# Shaping a nanobody against PqqD

The target is PqqD, the pyrroloquinoline quinone biosynthesis peptide chaperone from Pseudomonadota.

Target sequence: MSETITITAENIIEISPMYLFRWEEPQQAYVLLYPEGIVKVNETGAEILKLCDGINTVSEVITKLNDKYSTDVTESINKFLEVAHAKGWVRIKS

Starting nanobody, numbered sequentially along the chain: EVQLQASGGGLVQAGGSLRLSCAASGSISSNYDMAWYRQSPGKERELVAKSIFLAEEIADSVKGRFTISNDAAKNTVDLQMNSLKPEDTAVYYCNAHRVNYRRRRSSGPDVWGQGTQVTVSS

Modelled complex:
């Protein structure tokens, strides 16, 4: 059955079609919308999800955000992508 | 071993605010998702809000009114409840859910705090 699935630097990640990702004025945050509720993401989570476009590799997401924040956020990005994948918020595009 | 202690419940008038706090004994690491659930008489326990790395899952019935927050220094997870309505009346439970995100599965039994009663009068 399914073993541990590890996201690699070469993977391309996209937001799951089960969710609608957008800015929500009442929440003053980016959210993933689904029928029973919302996933409200903080600024860093939102910036990661904006780059999960089915085009960027994980390596490119990391490079772009390390440049944006002028600091090494690699560990946070990898952890968030693992969480998001486990929760079904994102999927690995073959 | 993690143990949870919820506090902050009480009686409040509609439109009011209340802050619940969940103190954990032992280390709450990144291996736990912390949450608040509630249960009204005759209904099943439902998720109110769950704190996840860089994100929060929030029930539709409380979005815009309730906020979950972590304080790593105090080892607490709080639920700020604003614009309270009589239908928010329930016993509120703090929960820690051990996770292994690399395996896409829960990695152990949940830990539950004792409930704290919130009563919202009109």
């Amino acid at each position: 059955m399914s073993e541990t699935i590890t996201i690699t630097a070469e993977n391309i990640i996209e937001i799951s079609p089960m969710y609608l990702f957008r800015w929500e004025e009442p929440q003053q945050a980016y959210v993933l919308l689904y029928p029973e509720g919302i996933v409200k993401v903080n600024e860093t989570g939102a910036e990661i999800l904006k780059l999960c476009d089915g085009i960027n590799t994980v390596s490119e997401v990391i490079t772009k955000l390390n440049d944006k924040y002028s600091t090494d956020v690699t560990e946070s990005i990898n952890k968030f992508l693992e969480v998001a994948h486990a929760k079904g918020w994102v999927r690995i595009k073959s | 071993e993690v143990q949870l202690q919820a506090s902050g419940g009480g009686l409040v008038q509609a439109g009011g605010s209340l802050r619940l706090s969940c103190a954990a004994s032992g280390s709450i690491s990144s291996n736990y998702d912390m949450a608040w659930y509630r249960q009204s008489p005759g209904k099943e326990r439902e998720l109110v809000a769950k704190s996840i790395f860089l994100a929060e899952e929030i029930a539709d019935s409380v979005k815009g009114r309730f906020t979950i927050s972590n304080d790593a220094a105090k080892n607490t997870v709080d639920l700020q409840m604003n614009s309270l309505k009589p239908e928010d009346t329930a016993v509120y439970y703090c929960n820690a859910h051990r996770v292994n995100y690399r395996r896409r599965r829960s990695s152990g039994p949940d830990v539950w705090g004792q409930g704290t009663q919130v009563t919202v009068s009109s």

All structures and binding effects here come from computation rather than measurement.

## CDR2 and CDR3 against the helices

What's the likely effect of L54Q, when the binder's L54 rests against the target's N42, T44, G45 and F80? Likely a loss in binding. Glutamine keeps the backbone hydrogen bond to N42 and adds a hydrogen bond to S76, but leaves G45. A polar amide probably suits the space beside F80 less well than leucine.

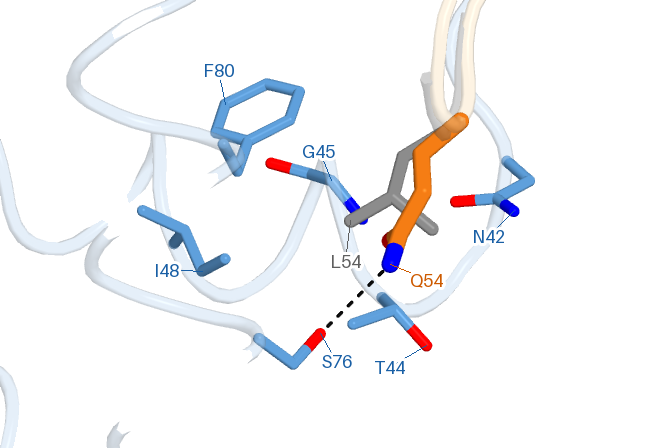
L54Q near the target's N42, S76 and F80, with the old side chain gray, the new one orange and target residues blue. Here and below, any dashes link polar atoms that lie close in one sampled model; the discussion ignores those that don't recur across predictions.

The binder's F53 lies against the target's S76, K79 and F80, and its Y101 against E82, V83, A86 and K87. Any binding penalty from F53W+Y101L? Yes, a large predicted one. Tryptophan adds a hydrogen bond to the S76 backbone, while leucine loses A86 and K87. Reduced helix coverage may matter, but neither change is isolated.

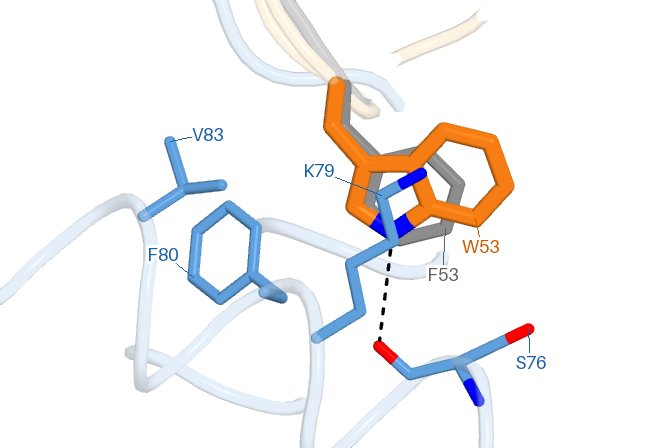
F53W beside the target's S76, K79 and F80.

Does L54Y+Y101V, replacing the leucine by the target's F80 and the tyrosine by its V83, strengthen or weaken the complex? The prediction is that it greatly weakens it. No reliable binding arrangement emerges, so crowding at 54 and lost coverage at 101 remain guesses.

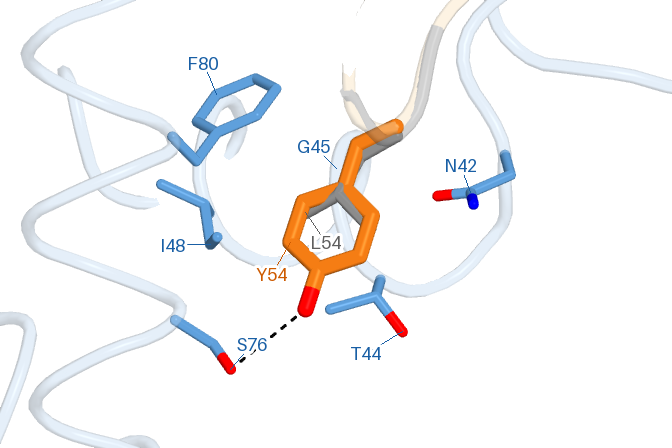
L54Y among the target's N42, G45 and F80.

## The strand edge and the CDR3 arginines

The binder's E56 holds the target's K40 through a backbone hydrogen bond and a salt bridge, while Y101 covers the helix around V83. What is the expected affinity change for E56N+Y101S? A large decrease. The candidate finds no dependable placement, perhaps because it sheds both a charge and a broad ring.

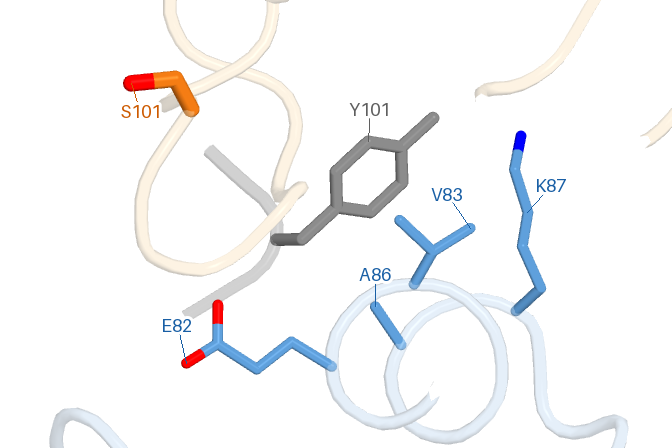
Y101S, laid onto the earlier pose, by the target's E82, V83, A86 and K87.

What's the likely effect of I58V+R102L? The binder's I58 touches the target's I38 and K40, R102 touches E82, and their backbones bond to I38 and I5 respectively. A large loss in binding is likely. The binding position becomes uncertain; a shorter side chain at 58 or the missing positive charge near E82 could be responsible.

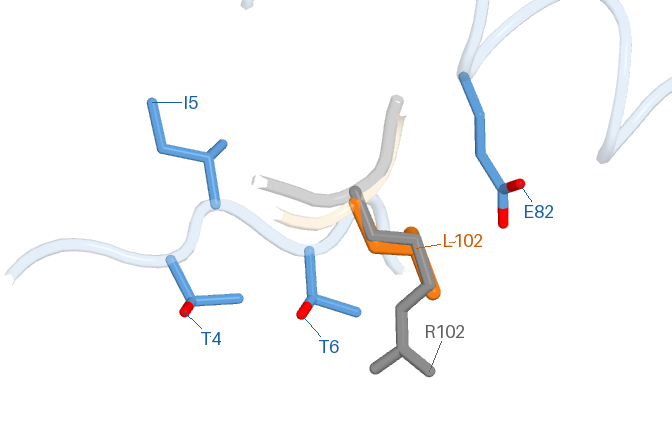
R102L near the target's I5 and E82.

Any binding penalty from R104K, where the binder's arginine leans on the target's H85 and A86? None is predicted, and no bonus either. Lysine merely grazes S2, suggesting that the arginine's contacts are dispensable here. The starting nanobody remains the working design.

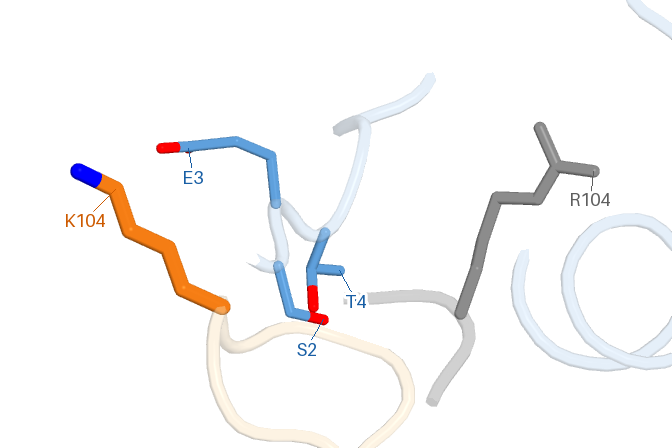
R104K near the target's S2, E3 and T4, with the old binder laid onto the new pose.

## Along CDR2

Does L54M+E56D strengthen or weaken the complex, given L54's place by the target's F80 and E56's salt bridge to its K40? It is predicted to strengthen it, and this candidate becomes the working design. Methionine keeps leucine's contacts and also reaches S76. Aspartate keeps the backbone bond but loses the salt bridge, and the binder's Y101 slips off E82. A flexible, nonpolar methionine may fit better, though the changes cannot be credited separately.

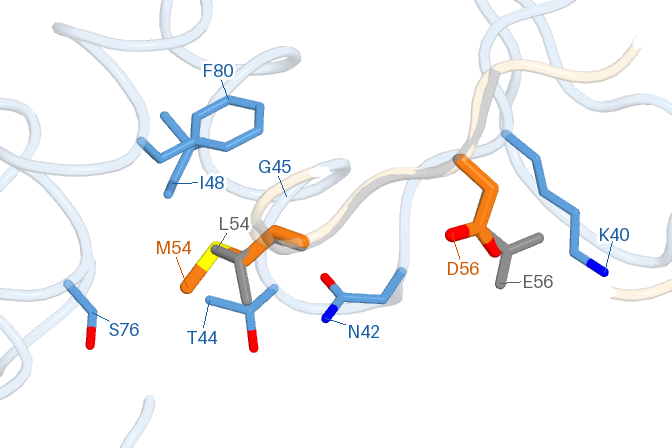
L54M+E56D with the target's K40, N42, S76 and F80.

The binder's D56 now holds the target's K40 through its backbone alone. What is the expected affinity change for D56W? None to speak of, so aspartate stays. Tryptophan keeps that bond and spreads over K40, V41 and N42, while the binder's M54 leaves G45. The backbone seems to matter more than the side chain here.

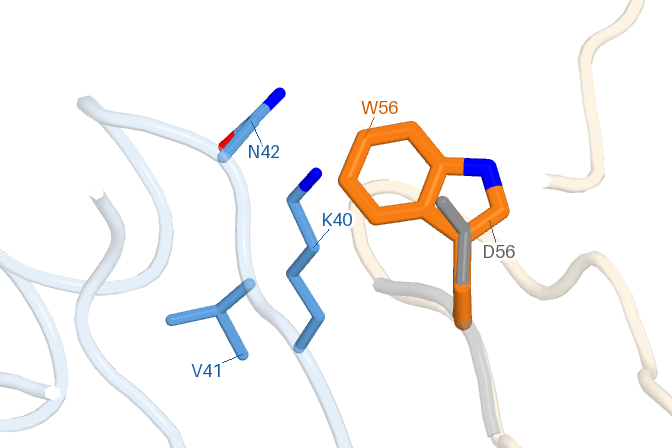
D56W alongside the target's K40, V41 and N42.

What's the likely effect of E57I+I58N, when the binder's E57 pairs with the target's K87 and its I58 lies on I38 and K40? Likely a large loss in binding. No convincing complex forms. Removing a salt bridge and making a greasy contact polar could each hurt.

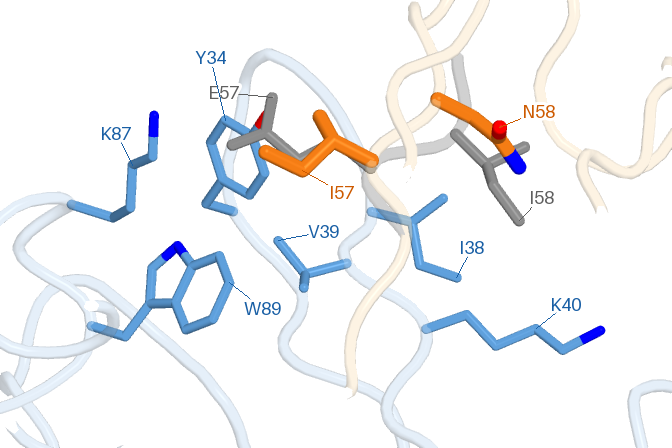
E57I+I58N near the target's I38, K40 and K87.

Any binding penalty from F53Q, which removes the binder's ring from the target's S76, K79 and F80? Yes, a predicted penalty. Glutamine only brushes K79, F80 and V83. Elsewhere in the binder, R102 settles against E82 and R104 leaves A86. This helix face probably needs a broad, flat partner.

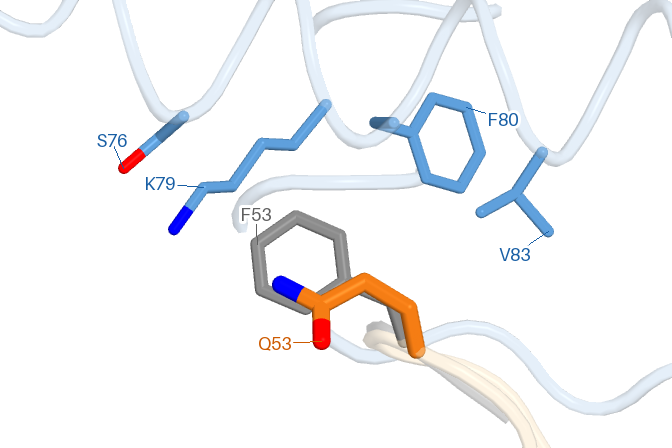
F53Q facing the target's S76, K79, F80 and V83.

## Around the target's K87

In the working design, the binder's D33 has no lasting target contact, and its K50 sits near the target's like-charged K87. Does D33N+K50T strengthen or weaken the complex? The modelled complex weakens. Neither replacement holds a steady contact, and the binder's M54 and I58 let go of G45 and K40 respectively. Any relief from repulsion may be offset by losing the nearby acid.

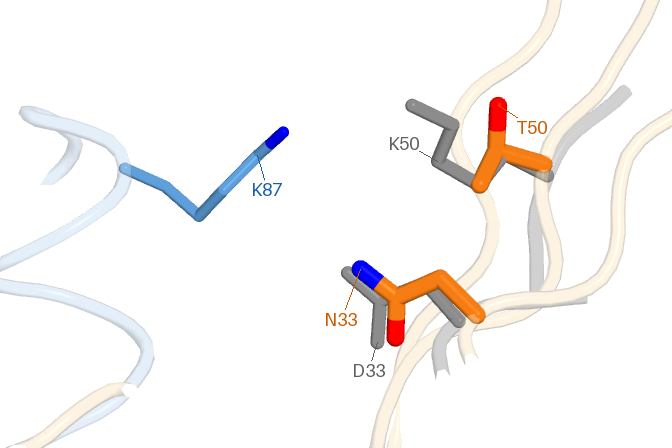
D33N+K50T near the target's K87.

What is the expected affinity change for Y101E+R102Y, where the binder's tyrosine covers the target's V83, A86 and K87, and its arginine bonds to the I5 backbone and pairs with E82? A large decrease. The candidate cannot be placed with confidence. Plausibly, glutamate is unwelcome on a partly nonpolar patch beside E82, which also loses its positive partner.

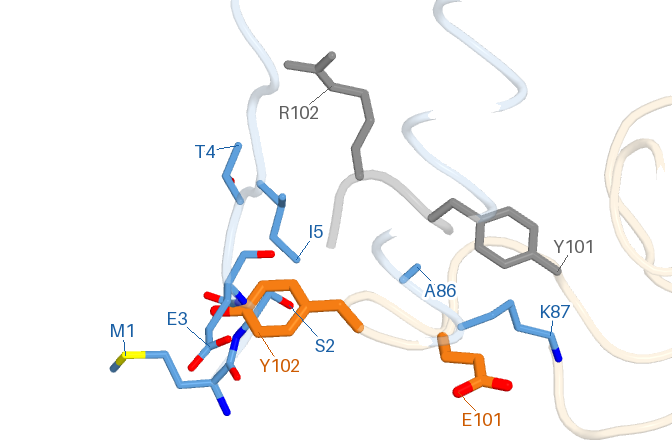
Y101E+R102Y, laid onto the earlier pose, near the target's I5, A86 and K87.

The binder's D33 lacks a steady partner, while its A55 nestles against the target's V41 and W89. What's the likely effect of D33G+A55P? Likely a large loss in binding. No trustworthy arrangement appears. Proline could distort the backbone that meets the target's strand, though glycine might also loosen the binder.

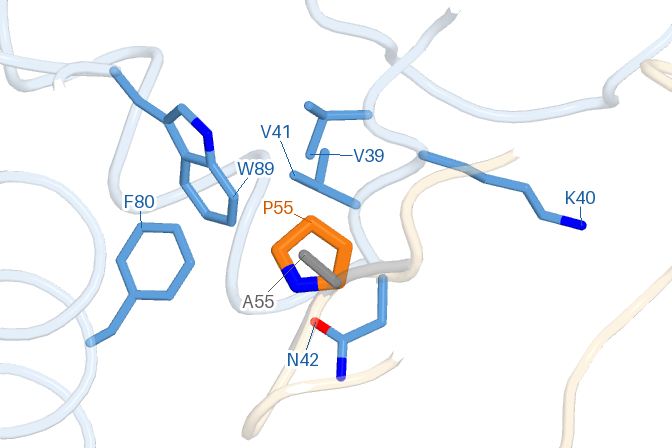
A55P, laid onto the earlier pose, by the target's V41 and W89.

Any binding penalty from D33E, at that same unpartnered aspartate? None; the prediction is a bonus, and the working design takes up this change. Glutamate forms a salt bridge with the target's K87, probably thanks to its longer reach. The binder's N31 gains a hydrogen bond to K79 and Y101 regains E82, while E57 and Y101 give up their K87 contacts and M54 leaves G45.

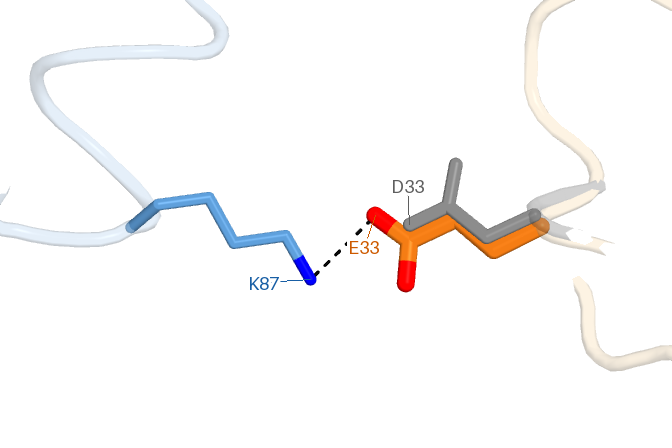
D33E beside the target's K87.

## The helix faces and their neighbors

Does F53W+M54N strengthen or weaken the complex, when both original binder residues touch the target's S76 and F80? It is predicted to weaken it greatly. Tryptophan touches only K79, and asparagine keeps N42 and F80 but loses T44 and S76. The binder's R102 gains a salt bridge to E82 but loses its backbone bond to I5. Poorer nonpolar packing is a plausible cause, with the blame unassigned.

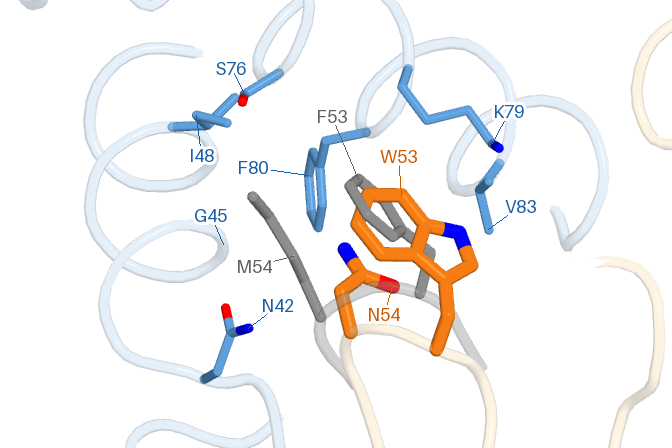
F53W+M54N among the target's N42, S76, K79 and F80.

What is the expected affinity change for F53Y, at the binder's ring over the target's S76, K79 and F80? None to speak of, so phenylalanine stays. Tyrosine retains K79 and F80 but not S76, suggesting that the ring does the work and the hydroxyl adds little.

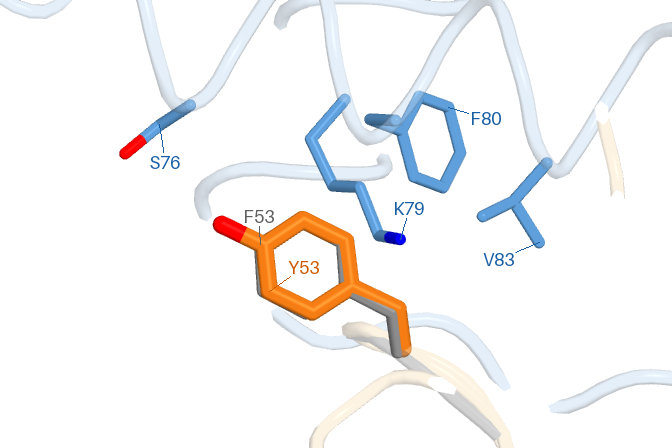
F53Y against the target's K79 and F80.

The binder's A55 sits against the target's V41 and W89, and its R104 now hydrogen-bonds to H85 and touches A86. What's the likely effect of A55E+R104K? Likely a large loss in binding. The binding arrangement is left unresolved. Since R104K alone was neutral in the starting design, suspicion falls on forcing a charged glutamate into alanine's nonpolar niche.

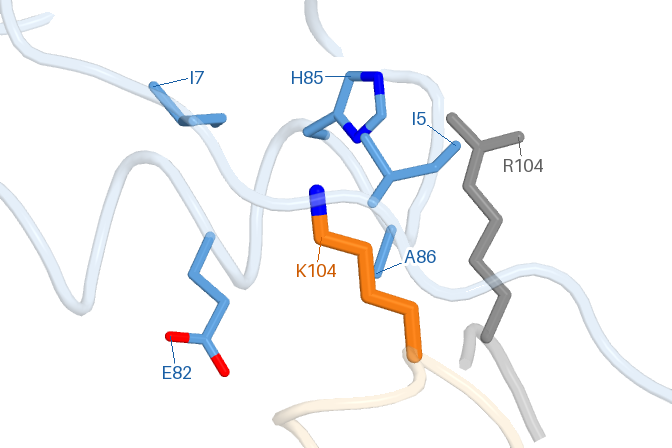
R104K, laid onto the earlier pose, near the target's H85 and A86.

## What PqqD wants from a binder

The best design carries D33E+L54M+E56D and is predicted to bind far better than the start, with a confidently modelled interface.

Final sequence: EVQLQASGGGLVQAGGSLRLSCAASGSISSNYEMAWYRQSPGKERELVAKSIFMADEIADSVKGRFTISNDAAKNTVDLQMNSLKPEDTAVYYCNAHRVNYRRRRSSGPDVWGQGTQVTVSS

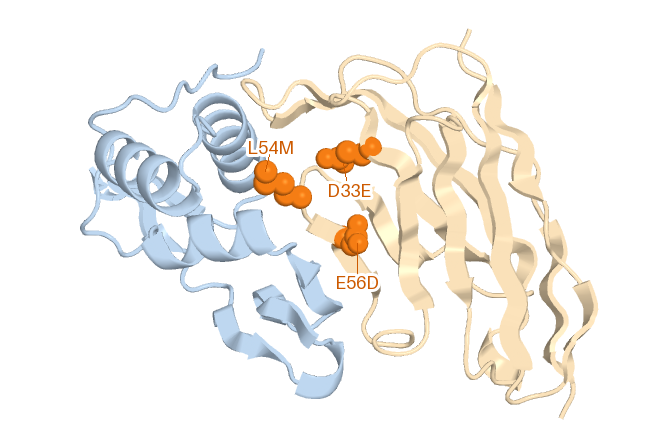
The final complex, with the target pale blue, the binder pale orange and side chains that differ from the start as orange spheres.

The predictions favor a binder whose backbone at 54, 56, 58 and 60 bonds to the target's N42, K40, I38 and E36. Along that stretch, position 56 tolerates very different side chains, while isoleucine at 58 seems worth keeping. Beside the target's F80, they favor phenylalanine or tyrosine at 53 and a flexible nonpolar residue such as methionine at 54. Alanine at 55 appears to suit V41 and W89, and glutamate at 33 supplies a partner for K87.

In CDR3, they favor keeping Y101 over the target's V83 and A86, and R102 by I5 and E82, although both were changed only in pairs. The predictions argue against polar amides at 53 or 54 and, less certainly, tryptophan at 53, proline or charge at 55, and smaller residues at 101.